User: The target is a PASTA domain-containing protein from Actinomycetes, possibly a single domain of it: MGEDEAEQVASALRRRGLRGVAAPQDPDHPEGEWRVYDGTDPVTRRDITDEARAATTGVPGKTGPTRGFVLPSAP

The starting antibody Fv is: VH: EVQLVQSGAEVKKPGSSVKVSCKASGGTISDYSISWVRQAPGQGLEWMGVIYPRYGYTNYAQKFQGRVTITADESTSTAYMELSSLRSEDTAVYYCARGGSSENDNAFDYWGQGTLVTVSS VL: NFMLTQPHSVSESPGKTVTISCTRSSGRIRFYPLQWYQQRPGSAPTTVIYEGDKRPSGVPDRFSGSIDSSSNSASLTISGLKTEDEADYYCQSFDWSLKARVFGGGTKLTVL

Co-folded model of the target and the binder:
């Protein structure tokens, strides 16, 4: 996704009290694709973009969270 | 307060293995990265590898690939680093270090006291 | 395949200001989180700066960090030097292709 979309998704996670960091997929190419991550450490961060979209659109999901947060229970 | 407490100093012969433990007291390791960093006498810091225990993620510095194994036991809040095929150049103080929370997980928030491993014939 | 180059040693008088540099040999330094660690003799390191310019809780504000994109370098600045600041200082950043942390060679700060 683009930078603006990634920032919107990450922001929506944080408004829900969840972890979200928007960053370029490749730090050497910030003009390329952007993703949503569970942290700032490039070595250990996980791409949570698909989970983040599901959580911020209100669609129930059973996919596991990344480090440090608990997904809502499915209705 | 969180403390990372490492196992005691070891003296090893060349060709053997060493396994160093790092136990978190007053906290958990499950949702944090644990890195291992070594320092040879009079030398700088050298990153060896990392584990993220909840997901079983590991990664090792290229220099140690094939000789290092990092594991964790979440039930005891203990990480382990095993280095095999020891050489005299592996004589160093070995530290464990815990990555911070999500906003500062690129930094280490706690370090163990260090474990001296001496490799001599 | 990159190095972080630091001066081997720096010295300065108490009350003065010192700057320690850290230059990245390839890849753009500004695109990777950069940390500074302080290691006093006989002790484990501690973090004094993370993400180039941020201080952990408990680190005095006389420690500051900066990034200079044009020289591809980071700086640790310590103002109002105290004798307790005498230590080795390491910068640390990331190798994206190897998914590894990389330390600089370290700088010995002497406070005279």
């Amino acid at each position: 996704m683009g930078e603006d979309e990634a920032e919107q998704v990450a922001s929506a996670l944080r408004r829900r009290g969840l972890r979200g960091v928007a960053a370029p997929q490749d730090p050497d190419h910030p003009e390329g694709e952007w993703r949503v991550y569970d942290g700032t450490d490039p070595v250990t961060r996980r791409d949570i973009t698909d989970e983040a979209r599901a959580a911020t659109t209100g669609v129930p999901g059973k996919t596991g969270p990344t480090r440090g947060f608990v997904l809502p229970s499915a209705p | 307060e969180v403390q990372l407490v490492q196992s005691g100093a070891e003296v090893k012969k060349p060709g053997s293995s060493v396994k160093v433990s790092c136990k978190a007291s007053g906290g958990t390791i499950s949702d944090y990265s644990i890195s291992w960093v070594r320092q040879a006498p009079g030398q700088g810091l050298e990153w060896m590898g990392v584990i993220y225990p909840r997901y079983g993620y590991t990664n090792y510095a290229q220099k140690f690939q094939g000789r290092v194994t990092i594991t964790a036991d979440e039930s005891t809040s203990t990480a382990y680093m095993e280095l095999s095929s020891l050489r005299s150049e592996d004589t160093a103080v070995y530290y464990c270090a815990r990555g911070g929370s999500s906003e500062n997980d690129n930094a280490f928030d706690y370090w163990g006291q260090g474990t001296l491993v001496t490799v001599s014939s | 395949n990159f190095m972080l180059t630091q001066p081997h040693s720096v010295s300065e008088s108490p009350g003065k200001t010192v700057t320690i540099s850290c230059t990245r040999s390839s890849g753009r330094i500004r695109f990777y989180p950069l940390q500074w660690y302080q290691q006093r003799p006989g002790s484990a390191p501690t973090t004094v700066i993370y993400e180039g310019d941020k201080r952990p809780s408990g680190v005095p504000d006389r420690f500051s960090g900066s990034i200079d994109s044009s020289s591809n370098s980071a700086s640790l600045t310590i103002s109002g030097l105290k004798t307790e600041d005498e230590a080795d200082y390491y910068c640390q950043s990331f190798d994206w292709s190897l998914k590894a942390r990389v330390f600089g060679g370290g700088t010995k700060l002497t406070v005279l």

How does it sit?

Advisor: All structures here, and all verdicts on whether binding improves, worsens or holds, are computed rather than measured. Numbering is sequential along each chain; H: and L: mark the heavy and light chains, and target residues have no prefix.

The Fv surrounds the target loop from G39 to R46. H:D105, H:N106 and L:E51 hydrogen-bond to T40, and L:R101 forms a salt bridge with D41. L:P33, L:F94 and L:W96 enclose P42, while H:V50 and H:Y57 meet T44. On another loop, L:F31 and L:Y32 cover P27.

User: What does H:Y52M+H:Y55S+H:S102L+H:N106R do?

Advisor: Predicted affinity falls. In CDR-H2, methionine rests against T44, but the small serine loses the tyrosine's contacts with R46 and R67. In CDR-H3, leucine only grazes R19, while arginine retains the T40 hydrogen bond. Reduced packing may be the cost.

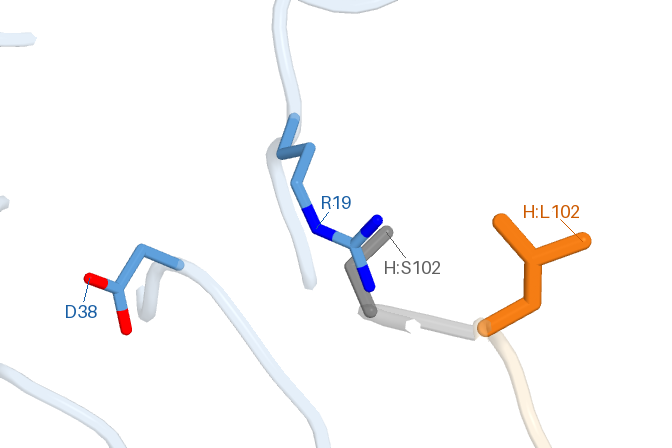
H:S102L near R19 and D38, with the old side chain gray, the new one orange and target residues blue. Only one of the repeated predictions is pictured each time, with dashes for its possible hydrogen bonds; only those that persist from model to model count as bonds in the text.

User: And H:D31E+H:Y57N+H:D105E+L:A100G?

Advisor: The predicted effect is neutral, so the start remains the incumbent. In a shifted pose, the longer H:E105 keeps hydrogen bonds to T40 and D41 and forms a salt bridge with R19. That may offset losing the H:Y57 ring and its bond to the V43 backbone.

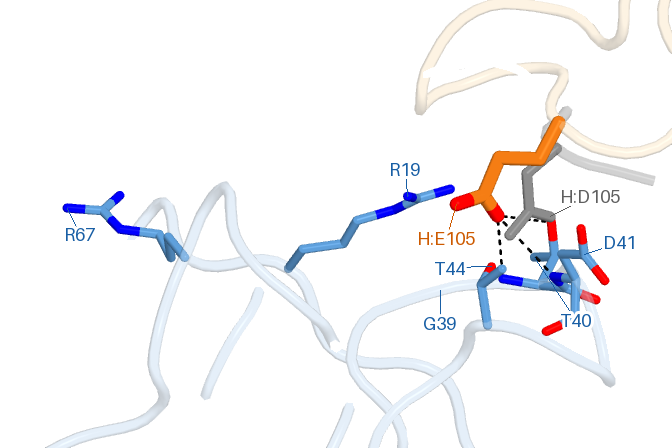
H:D105E with R19, T40 and D41.

User: What about H:V50R+H:N106K+L:P33T?

Advisor: The calculation strongly disfavors it. The original residues touch T44, T40 and P42 respectively, and two long cationic side chains may be hard to fit there. No reliable pose emerges to check this.

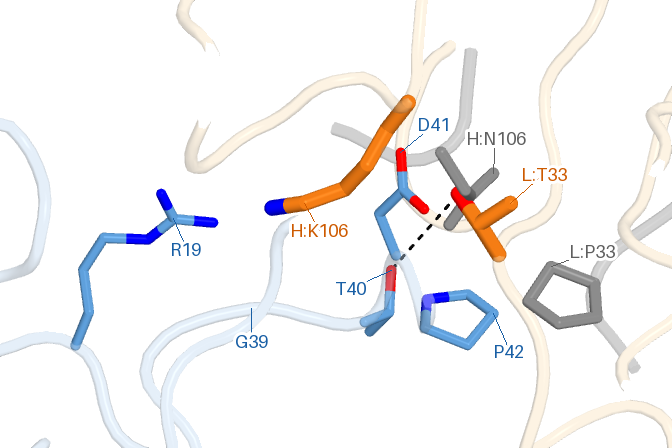
H:N106K+L:P33T with T40, D41 and P42.

User: How does H:N106Y+L:A100M+L:R101H fare?

Advisor: It is expected to be a weaker binder. H:Y106 bonds to the T40 backbone and reaches P42, but the shorter, mostly uncharged histidine gives up the D41 salt bridge. The pose moves, and H:Y57 loses its V43 hydrogen bond. Either loss could contribute.

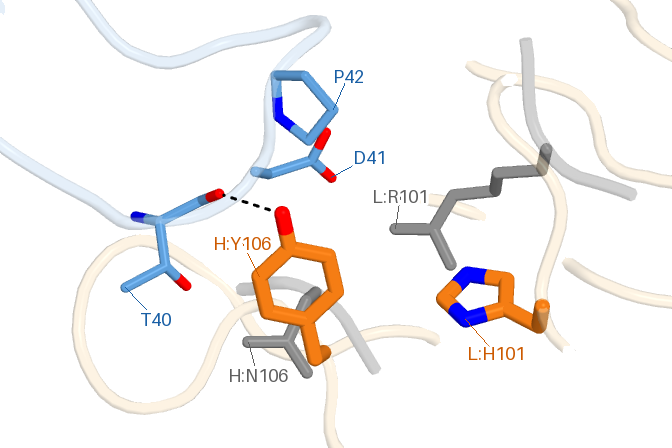
H:N106Y+L:R101H beside T40, D41 and P42.

User: And H:Y52D+H:Y55M+L:A100L?

Advisor: The predicted effect is negative. Methionine merely brushes P72, whereas H:Y55 lies against R46 and R67. H:R54 also comes close to R19, suggesting repulsion between positive charges.

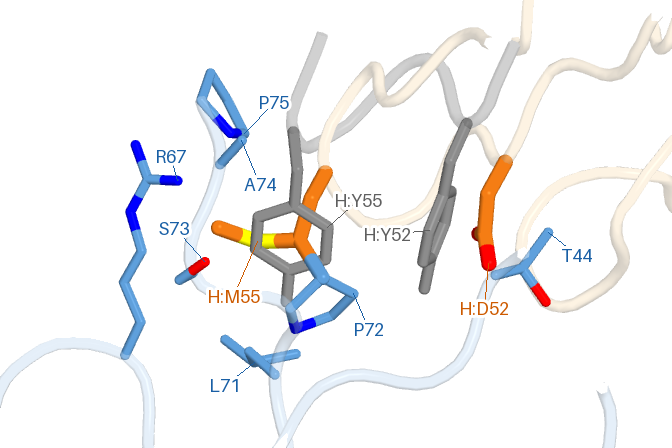
H:Y52D+H:Y55M with T44, R67 and P72.

User: What happens with H:V50Y+H:Y52L+L:Y32V+L:P33I?

Advisor: Predicted affinity falls sharply, and the binder's placement is uncertain. Valine cannot reproduce the hydrogen bond from L:Y32 to D28, and a tyrosine replacing H:V50 might crowd T44.

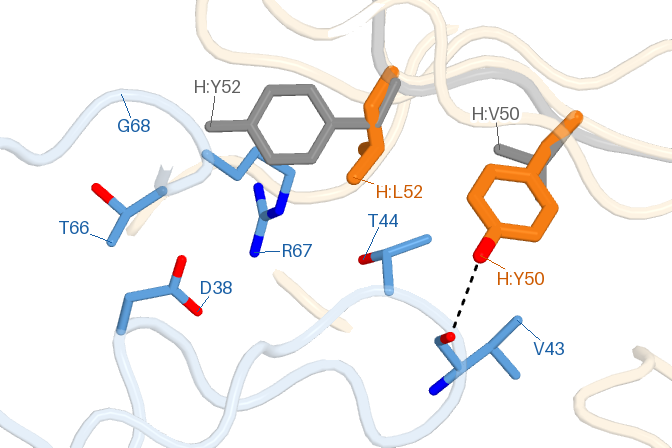
H:V50Y+H:Y52L near V43, T44 and R67.

User: And L:G27A+L:F31W+L:R101D?

Advisor: This candidate is expected to bind far more weakly. Its pose is unresolved, but swapping the salt-bridge partner of D41 for another acid plausibly causes repulsion. Tryptophan also adds bulk where L:F31 meets P27 and P30.

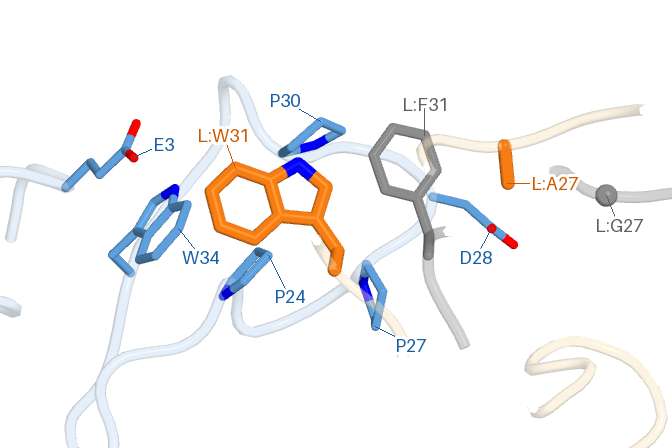
L:G27A+L:F31W with P27, D28 and P30.

User: What of H:Y57F+L:R28N+L:F94Y?

Advisor: Predicted affinity holds about level, and the start stays the incumbent. H:F57 still lies against V43 and T44 without the hydroxyl's hydrogen bond, suggesting that bond is dispensable. L:Y94 covers D41, P42 and V43 as phenylalanine does.

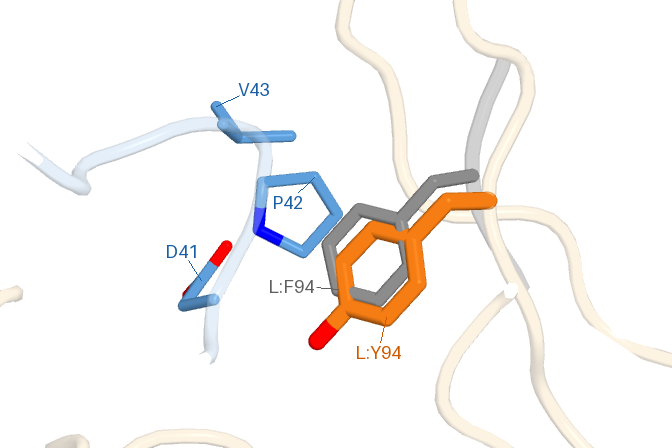
L:F94Y beside D41, P42 and V43.

User: How about H:Y55E+H:D105F+L:P33R?

Advisor: The calculation finds little difference, so nothing carries forward. H:F105 trades the aspartate's hydrogen bonds for packing along T40 to P42. H:E55 contacts T44 instead of R46 and R67, and L:R33 contacts T40 instead of P42. The pose shifts and H:Y52 bonds to D41, perhaps compensating.

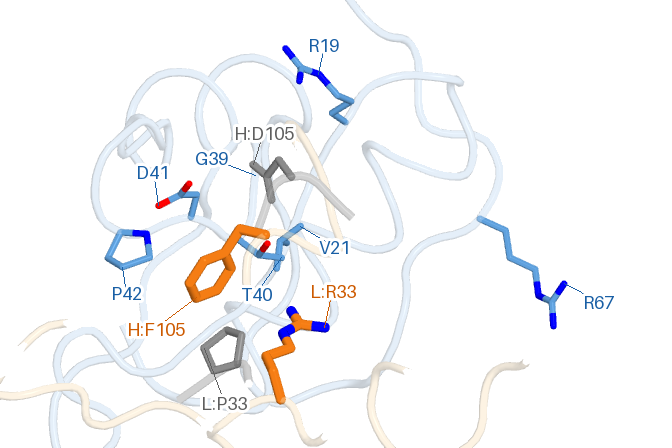
H:D105F+L:P33R with T40, D41 and P42.

User: And H:G99S+H:A107G+L:W96F?

Advisor: Predicted affinity rises, making this the incumbent. The smaller L:F96 ring retains P27, P42 and R45, and neither CDR-H3 position steadily touches the target before or after. The binder resettles, with H:Y52 gaining D41 and V43 while H:V50 and H:Y57 leave T44. Altered CDR-H3 flexibility may help, but no substitution can be credited alone.

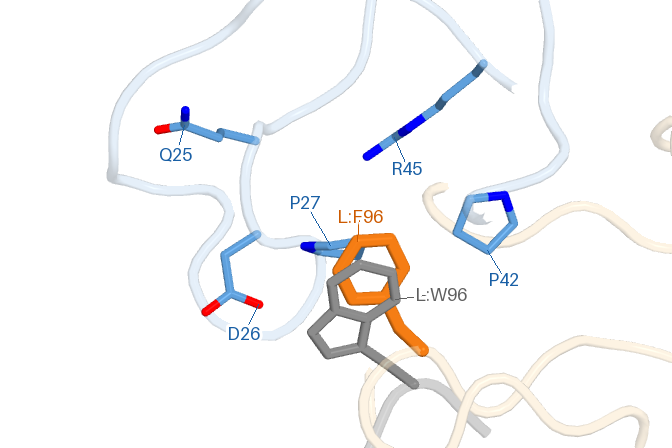
L:W96F with P27, P42 and R45, the old binder overlaid on the new pose.

User: From there, what does H:Y52F+H:Y57F+L:F94G+L:S97R do?

Advisor: Expected binding is about unchanged, and the incumbent stands. As the pose shifts, H:F52 lacks the hydroxyl that bonds to D41, and glycine removes a ring from P42. Unlike the serine, L:R97 reaches the target, forming salt bridges with D26 and D28 that may balance those losses.

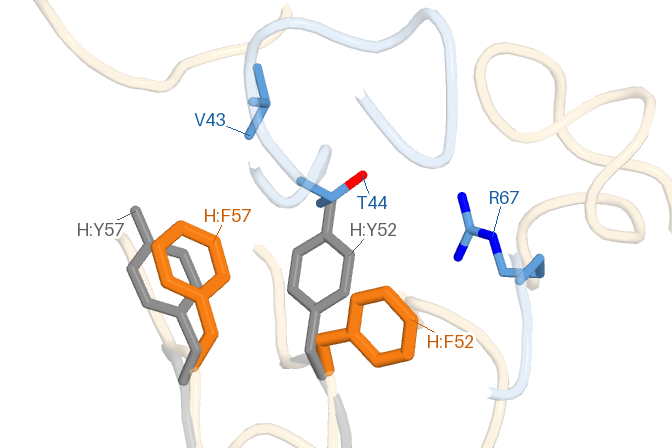
H:Y52F+H:Y57F with V43 and T44, the old binder overlaid on the new pose.

User: And H:D105T+L:R28L+L:E51T?

Advisor: The predicted effect is strongly negative. In the incumbent, both acids pair with R19 and hydrogen-bond to T40, while L:R28 touches P30. None of the replacements holds a steady contact. Threonine is uncharged and probably too short to sustain this polar network.

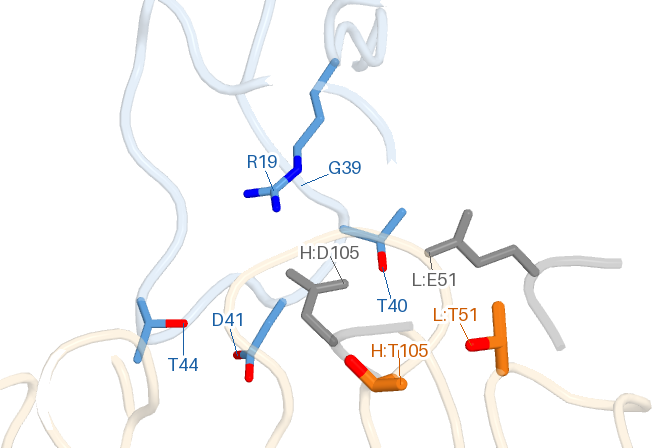
H:D105T+L:E51T near R19, T40 and D41.

User: What about H:Y55R+H:S102G+L:F94Y+L:R101W?

Advisor: It is favored by the calculation and becomes the incumbent. L:R101 has no steady partner in the preceding pose, whereas tryptophan lies against P42, a natural pairing of aromatic face and proline ring. L:Y94 adds V43, H:G102 preserves the backbone bond to R19, and H:R55 only skims V43 to R46. D41 now bonds to H:S99 and the H:G100 backbone instead of H:Y52 and H:D105. The gain belongs to the set.

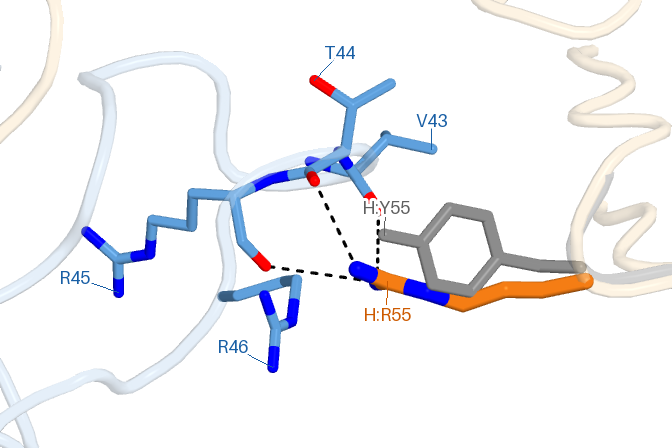
H:Y55R with V43 through R46, the old binder overlaid on the new pose.

User: On that design, how does H:Y52I+H:S99H+H:G100M+H:G102R fare?

Advisor: A weaker binder is expected. Isoleucine keeps V43 and T44, and arginine keeps the backbone bond to R19. However, H:H99 and H:M100 lose the hydrogen bonds to D41, and H:D105 loses its R19 salt bridge. Larger side chains may stop CDR-H3 from fitting closely.

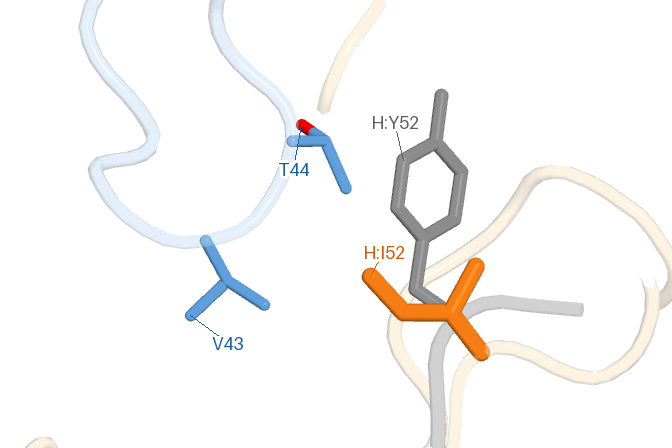
H:Y52I beside V43 and T44.

User: And H:S33M+H:G102D+H:E103F?

Advisor: The calculation disfavors it. Methionine in CDR-H1 settles against V43 and T44, which serine only grazes, but apparently displaces H:Y52. H:D102 lacks the glycine's backbone bond to R19, and H:S99 releases D41. New contacts, including a salt bridge from L:E51 to R19, seem insufficient compensation.

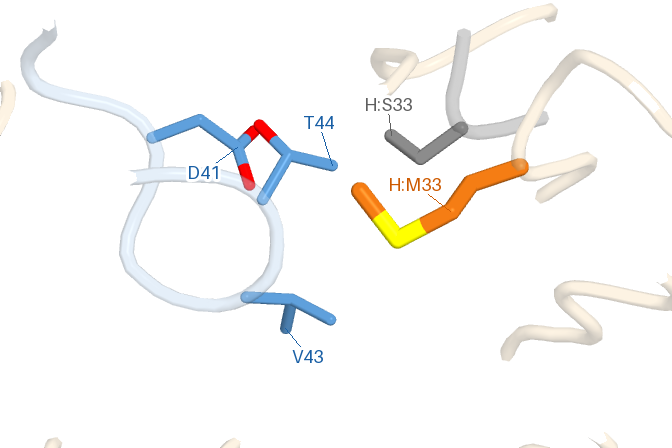
H:S33M with D41, V43 and T44.

User: Which design is best overall?

Advisor: The one carrying H:Y55R+H:G99S+H:S102G+H:A107G+L:F94Y+L:W96F+L:R101W. Its interface is confidently modelled, and it is expected to be a far stronger binder than the start: VH: EVQLVQSGAEVKKPGSSVKVSCKASGGTISDYSISWVRQAPGQGLEWMGVIYPRRGYTNYAQKFQGRVTITADESTSTAYMELSSLRSEDTAVYYCARSGSGENDNGFDYWGQGTLVTVSS VL: NFMLTQPHSVSESPGKTVTISCTRSSGRIRFYPLQWYQQRPGSAPTTVIYEGDKRPSGVPDRFSGSIDSSSNSASLTISGLKTEDEADYYCQSYDFSLKAWVFGGGTKLTVL

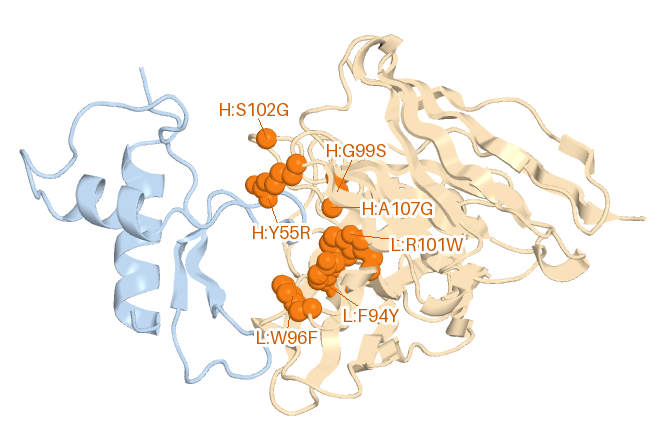
The final complex, with the target pale blue, the binder pale orange and side chains that differ from the start as orange spheres.

User: What does this target want from a binder?

Advisor: The predictions favor polar partners for R19, T40 and D41: the acids H:D105 and L:E51, plus small H:S99, H:G100 and H:G102 offering hydroxyl or backbone hydrogen bonds. Around the prolines they favor aromatic rings, with L:F31, L:Y32 and L:F96 at P27, and L:Y94, L:F96 and L:W101 at P42. H:Y52 covers V43 and T44, while H:Y57 tolerates change.

They disfavor candidates that remove both acids together, enlarge H:S99 and H:G100, put larger residues at H:V50 or H:N106, make H:Y52 nonaromatic, or replace L:R101 with an acid. Since every substitution comes with others, these positional preferences remain inferences.